The target is TsaE, a tRNA threonylcarbamoyladenosine biosynthesis protein from Pseudomonadota.

Target sequence: MSDAGLFLPDADATERAGAALARCPALAQLRQIHLRGDLGAGKTTLVRGLLRALGHRGAVRSPTYTLLEPYEFAGLTVLHFDLYRVGDPEELEYLGVREQSDGRTLWLVEWPDHGAGWLPPPELVATLVQEGAGRRLLWSGPLAAAISSQMRDL

Starting binder sequence: MSLLERLLEDFGPEEYERVKESHKQFRRLLRRWRRTGSPDPVVRRIIRHRIKLMRPLLRKYRRRARR

Predicted complex (target, then binder):
């Protein structure tokens, strides 16, 4: 089935979409989500919604200068990466990110193309594009169909 | 230009304070994990690498700011 994605009229809708993603049964199968979109497209707002639905109560900012921020939940560790400042994917060796974790972890990677060839493959790609005054959220990747279906049922 | 140099671009006092606080939190996290067991060696390695990268970033900013 072709997926036209989800229209998000404002930041609140983007945050709610992140919260809905956190409730999808298929979330348990995701080890890495790549987040695509231009600066200001809502990538971090989507992450904030997801992290808050998992139980995080603090600020959520893109880790542009820290490169990653960890979040711990019962039975799950989330790593939120921002690769904006990475100029050469080989620099990811300084972060030790070439191996996919076997544990209960979820990597949320903003600007994944800056790490092309050095990141584990994602199960899901979220792409945020401008559409009028809002954004359209598109899913792709091996688990995109499951996530898209489950998001509609929520 | 190196990763460290790119991180320092447009890196002002607010960015410094955020990175400094995050660096303290990461050190605290690793100490806790050594005591209680971490969930995953890969995650521990990633956090250690990030700590090693941020230390010279903070130091280089401080030296630059004094000039």
């Amino acid at each position: 089935m072709s997926d036209a994605g989800l229209f998000l009229p404002d930041a609140d809708a983007t945050e709610r979409a992140g919260a809905a993603l956190a409730r999808c049964p298929a979330l348990a199968q995701l080890r890495q989500i790549h987040l695509r979109g231009d600066l200001g497209a809502g990538k971090t707002t989507l992450v904030r919604g997801l992290l808050r639905a998992l139980g995080h109560r603090g600020a959520v900012r893109s880790p542009t200068y820290t490169l990653l921020e960890p979040y711990e939940f019962a039975g799950l560790t989330v790593l939120h990466f921002d690769l904006y400042r990475v100029g050469d994917p080989e620099e990811l060796e300084y972060l030790g990110v070439r191996e996919q974790s076997d544990g209960r972890t979820l990597w949320l990677v903003e600007w994944p193309d800056h790490g092309a060839g050095w990141l584990p493959p994602p199960e899901l790609v979220a792409t945020l594009v401008q559409e009028g005054a809002g954004r359209r959220l598109l899913w792709s990747g091996p688990l995109a169909a499951a996530i898209s279906s489950q998001m509609r049922d929520l | 230009m190196s990763l460290l140099e790119r991180l320092l671009e447009d890196f002002g006092p607010e960015e410094y304070e955020r990175v400094k606080e995050s660096h303290k939190q990461f050190r605290r996290l690793l100490r806790r994990w050594r005591r209680t067991g971490s969930p995953d060696p890969v995650v521990r390695r990633i956090i250690r690498h990030r700590i090693k990268l941020m230390r010279p970033l903070l130091r280089k900013y401080r030296r630059r700011a004094r000039r």

None of these binders has been made or tested, so every structure and binding effect described here is a prediction.

## Round 1

Binder L3 rests against target V86 and E91, binder E9 forms a salt bridge and a backbone hydrogen bond with target R85, and binder I47 touches target P70. What do L3K, E9Q and I47S do together?

Result: The variant ranks far worse than the starting design, which remains the baseline. K3 only grazes target E91, Q9 and S47 make no lasting contact, and binder R6 loses its hydrogen bonds to target R85. A looser hold by helix 1 may be responsible, though no single substitution can be blamed.

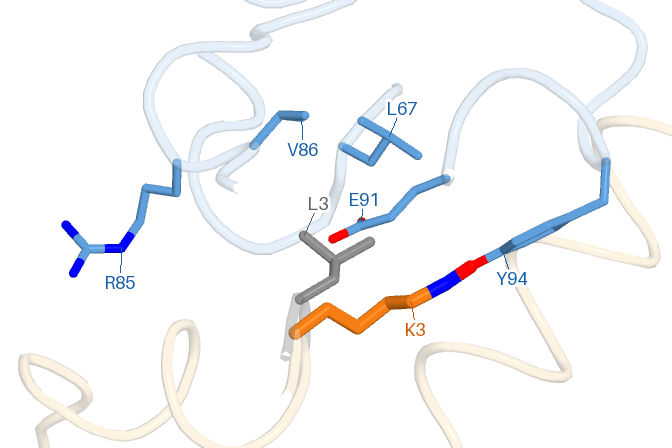
L3K near target R85, V86 and E91, with the old side chain in gray, the new one in orange and target residues in blue. Only one of the repeated predictions is pictured each time, with dashes for its possible hydrogen bonds; a bond that most other predictions lack is treated as absent in the text.

## Round 2

Near L3, binder D10 forms a salt bridge with target R85, and binder F11, in the following loop, lies against target Y65. How does the combination of L3H, D10N and F11R fare?

Result: Predicted affinity decreases sharply, and the baseline stays. The binder cannot be placed reliably on the target, so no new contacts can be read. Giving up two hydrophobic side chains and a charge pair is a plausible cause.

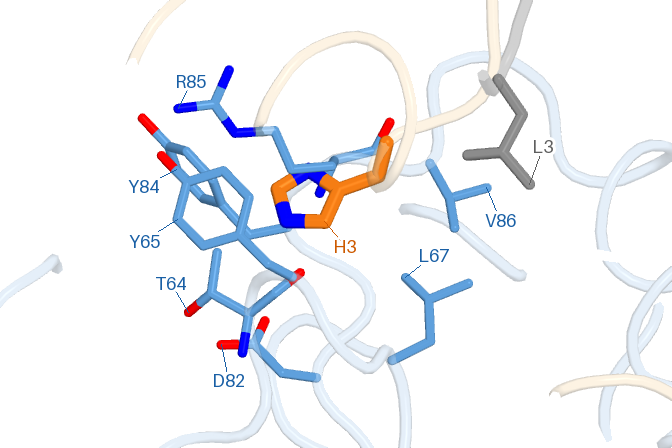
L3H near target L67, R85 and V86, with the variant laid onto the earlier design's pose.

## Round 3

Binder R32, in helix 2, forms a salt bridge with target E72. What is the effect of R32P?

Result: The predicted effect is negative, and R32 is kept. Proline has no stable contact with the target. The missing salt bridge probably matters, and proline, which lacks a backbone amide hydrogen, may also disturb the helix.

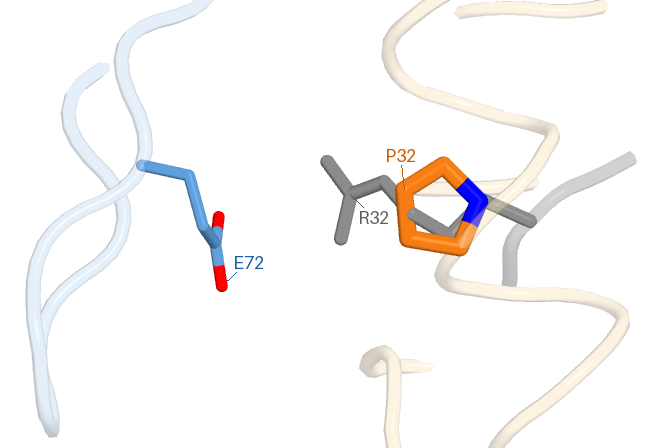
R32P beside target E72.

## Round 4

Binder R6, in helix 1, hydrogen bonds to target R85 through both its backbone and its side chain, touches target G87 and pairs with target E91. What happens with R6K?

Result: The substitution is predicted to weaken binding greatly and is dropped. Lysine keeps the salt bridge and the bond from its own backbone, but loses G87 and the bond to the backbone of R85. Binder L3, L7 and E9 lose contacts too. Since the charge is unchanged, arginine's branched guanidinium group likely helps seat this helix.

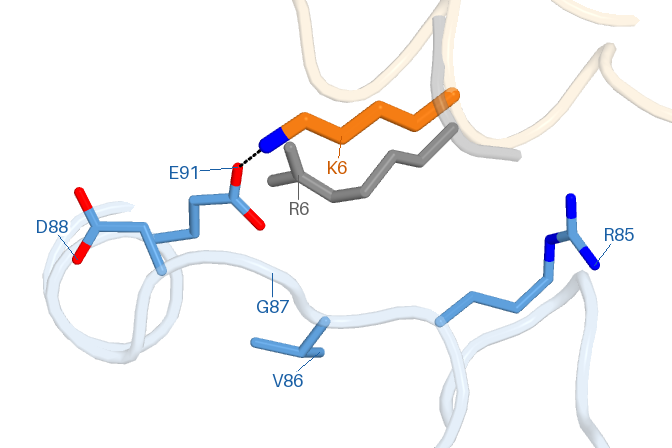
R6K with target R85, G87 and E91.

## Round 5

Binder R6 holds target R85, G87 and E91, while binder F11 and L29 lie against target Y65 and P70, respectively. Where do R6T, F11W and L29Y leave the design?

Result: It ranks far worse, so the baseline is unchanged. W11 still meets target Y65, and Y29 reaches target P70 and E72. T6 touches target R85 without arginine's polar bonds, and binder R32 loses its salt bridge. Round 4 makes the loss of R6 a likely contributor.

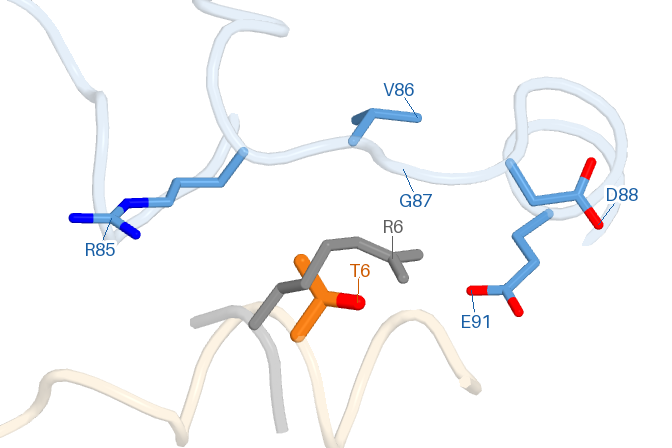
R6T with target R85, G87 and E91.

## Round 6

Binder D40, in the loop before helix 3, hydrogen bonds to target S101 and the backbone of target G103. How does D40Q compare?

Result: D40Q is disfavored by the calculation and is not kept. Glutamine instead touches target D102 and hydrogen bonds to target T105. The shorter, charged aspartate seems better matched to the hydrogen bond donors of this target loop.

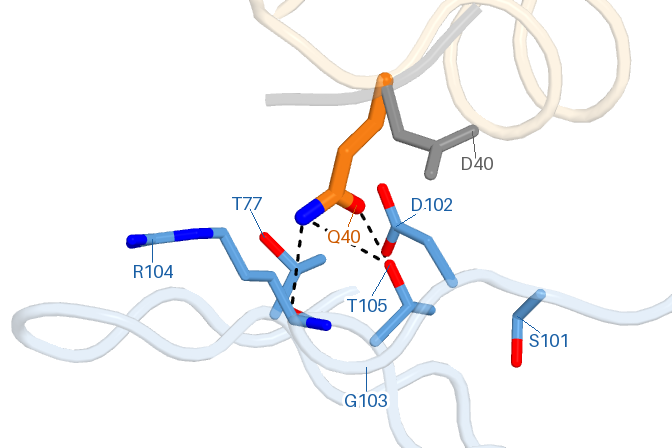
D40Q among target S101, D102, G103 and T105.

## Round 7

Binder L3 contacts target V86 and E91. In helix 3, binder V42 meets target S101 and binder L57 brushes target Y65. What follows from L3F, V42A and L57A?

Result: The predicted effect is strongly negative, and all three are discarded. The modelled placement is too uncertain for contacts to explain why. Phenylalanine could crowd its site, or the alanines could loosen the binder's own packing.

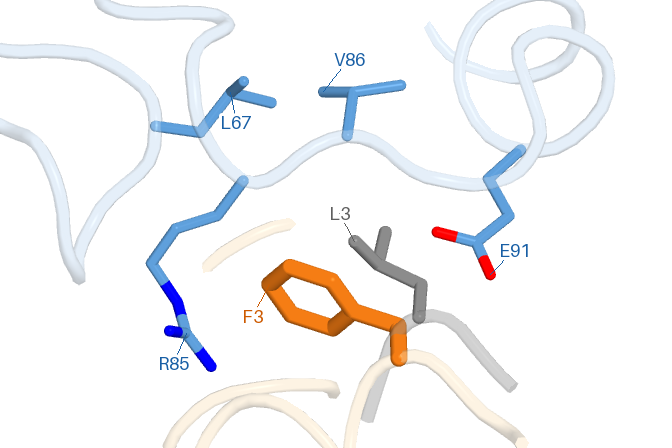
L3F near target L67, R85, V86 and E91.

## Round 8

Binder L7 sits against target Y65, L67 and R85, and binder E15 also touches Y65. Binder F26, in helix 2, covers target L68, E69 and P70. What do L7I, E15A and F26P bring?

Result: Predicted affinity decreases, leaving the baseline in place. A15 still touches target Y65, but I7 loses target L67 and P26 keeps only target P70. Trading a broad aromatic ring for a proline within a helix is a likely cost, although it is not tested alone.

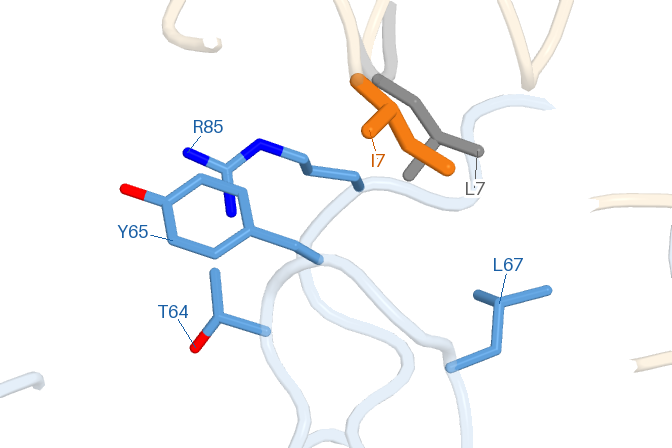
L7I with target Y65, L67 and R85.

## Round 9

Binder R50, in helix 3, hydrogen bonds to the backbone of target T66 and lies against target T66, L68 and L95. What does R50S do?

Result: R50S is predicted to strengthen binding and enters the baseline. Serine keeps the hydrogen bond, and binder I46 now reaches target L68, though binder R6, L7 and V19 each give up some packing. A small, neutral residue may suit this partly hydrophobic site better than a long, charged one.

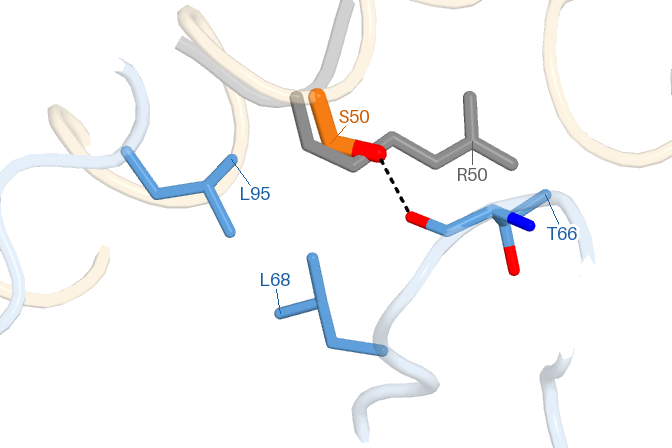
R50S with target T66, L68 and L95.

## Round 10

In the new baseline, binder L7 leans on target Y65 and R85. How does L7S rank?

Result: It ranks worse, and leucine stays. Serine touches only target Y65, and binder E9 loses its salt bridge to target R85. Leucine probably supplies the nonpolar bulk needed to span the tyrosine ring and the arginine's hydrocarbon stem.

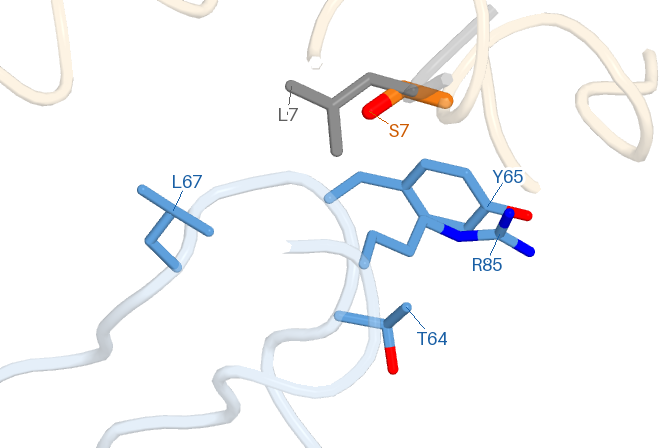
L7S with target Y65, L67 and R85.

## Round 11

Binder S50 hydrogen bonds to the backbone of target T66. What comes of adding a methyl group with S50T?

Result: Predicted affinity is about the same, and the baseline keeps serine. Threonine exchanges the hydrogen bond for contact with target L68, which binder F26 also gains and binder I46 loses. These shifts may offset each other, suggesting that the hydrogen bond is replaceable.

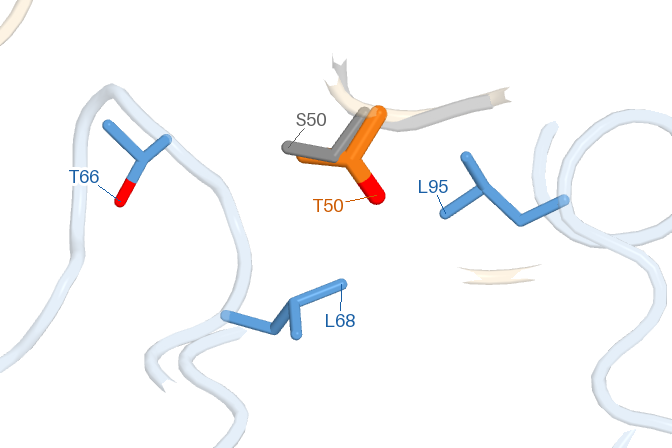
S50T with target T66, L68 and L95.

## Round 12

Binder E9 pairs with target R85, binder Q25 grazes target E69, and binder V42 touches target E99 and S101. What is the net effect of E9H, Q25P and V42L?

Result: The predicted effect is roughly neutral, and none is carried forward. H9 loses the salt bridge and P25 has no lasting contact, while L42 extends to target Q100 and W107. The added packing may balance the losses, but the separate effects are unknown.

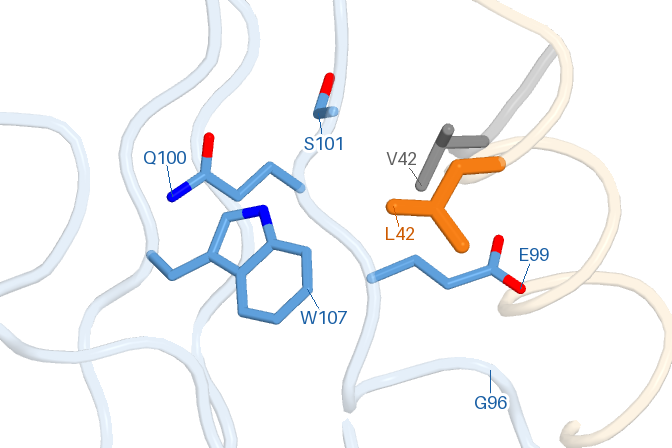
V42L with target E99, Q100, S101 and W107.

## Round 13

Binder R18 lies against the similarly charged target R61, and binder S22 skims target T66 and E69. Binder I46 nestles among target L68, L79, F81, V97 and W107. How do R18Q, S22N and I46D fare?

Result: The calculation disfavors the set, so the baseline holds. Q18 removes the like-charge pairing and N22 hydrogen bonds to target E69, but D46 makes only glancing contacts. Placing a carboxylate at a hydrophobic patch probably outweighs any benefit from the other two.

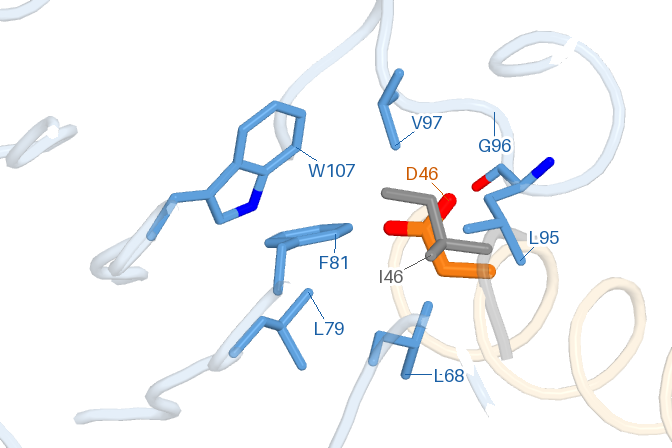
I46D with target L68, L79, F81, V97 and W107.

## Round 14

Binder S50 bonds to the backbone of target T66. What happens when S50F puts an aromatic ring there?

Result: S50F is predicted to weaken binding, and serine remains. The ring touches target T66, L67, L68, F81 and L95, yet binder F26, D40 and I46 lose their links to target E69, the G103 backbone and L68, respectively. With serine and threonine ahead of both arginine and phenylalanine, bulk here appears to interfere with neighboring contacts.

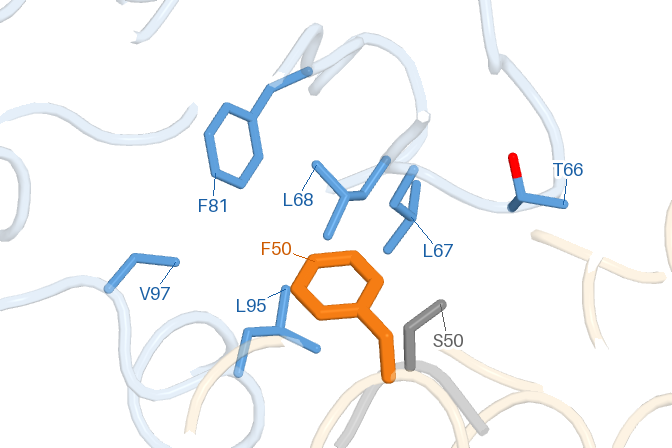
S50F with target T66, L67, L68, F81 and L95.

## Round 15

Binder F11 touches target Y65, binder Q25 hardly reaches target E69, and binder I47 meets target L68 and P70. What do F11L, Q25R and I47V do together?

Result: Predicted affinity increases, and all three join the baseline. L11 retains target Y65, R25 forms a salt bridge with target E69, and V47 retains target P70. Binder L3, V19 and S50 gain packing, while binder R6 and E9 each lose a polar link to target R85. The new charge pair is a plausible reason, but no variant isolates it.

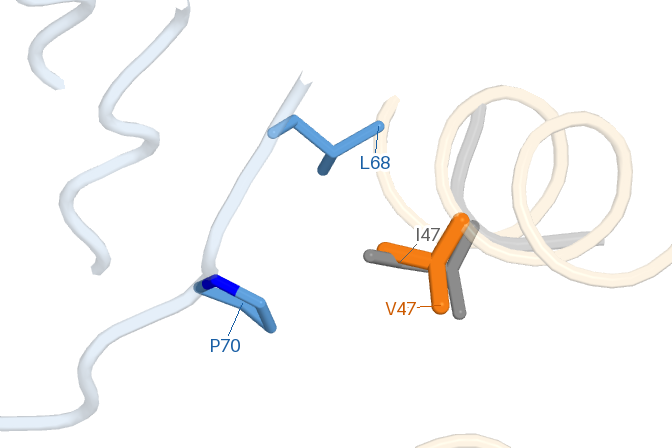
I47V with target L68 and P70.

## Round 16

Binder L7 contacts target Y65 and R85, binder L11 also meets Y65, and binder R31 has no stable target partner. How do L7I, L11M and R31E compare with the baseline?

Result: The variant ranks worse and is set aside. I7 and M11 keep the same partners and E31 has none, so their contacts do not explain the drop. Binder L3, V42 and I46 lose some packing, which may reflect a shift in fit.

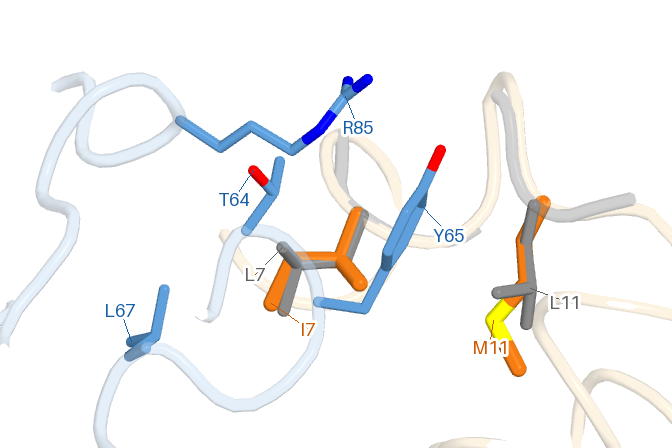
L7I and L11M with target Y65, L67 and R85.

## Round 17

Binder L7 presents a hydrophobic side chain to target Y65 and R85. What is the effect of L7K?

Result: L7K is strongly disfavored by the calculation, and leucine is retained. Lysine finds no lasting contact, and binder L3 and D10 both let go of target R85. As with serine, nonpolar packing is lost, and repulsion from R85 may add to the cost.

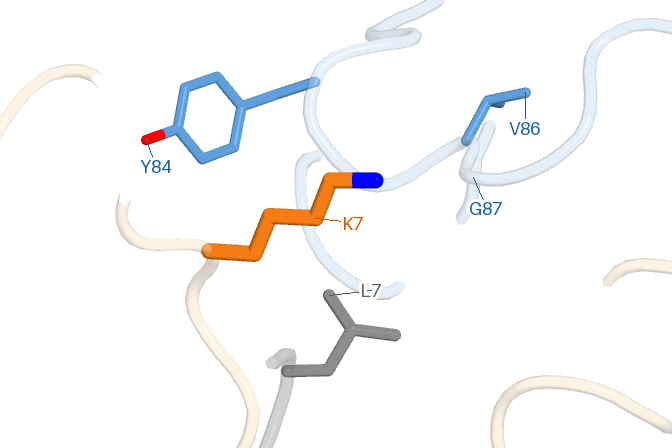
L7K near target Y84, V86 and G87, with the old binder laid onto the new pose.

## What the predictions favor

The best design carries F11L, Q25R, I47V and R50S. It ranks far better than the start, and its interface is predicted with confidence.

Final binder sequence: MSLLERLLEDLGPEEYERVKESHKRFRRLLRRWRRTGSPDPVVRRIVRHSIKLMRPLLRKYRRRARR

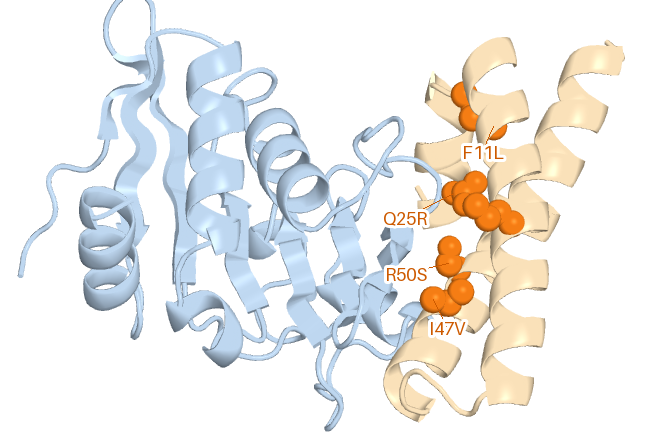
The final complex, with the target in pale blue, the binder in pale orange and the side chains that differ from the start as orange spheres.

Around target Y65, R85 and E91, the predictions favor arginine at binder position 6 and leucine at 7, both supported by single substitutions. Binder L3, D10 and L11 add packing and a salt bridge, though these positions change only in combinations.

Along helix 2, the favored design pairs binder R25 and R32 with target E69 and E72, and surrounds target P70 with hydrophobic binder F26, L29 and W33. In the next loop, aspartate at binder position 40 is preferred over glutamine for bonding to target S101 and G103. On helix 3, the predictions favor a small residue, serine or threonine, at position 50, and appear to favor a hydrophobic one at 46, facing target L68, L79, F81, V97 and W107.

The calculation argues against lysine at binder position 6, serine or lysine at 7, proline at 32, bulk at 50 and, less certainly, a negative charge at 46.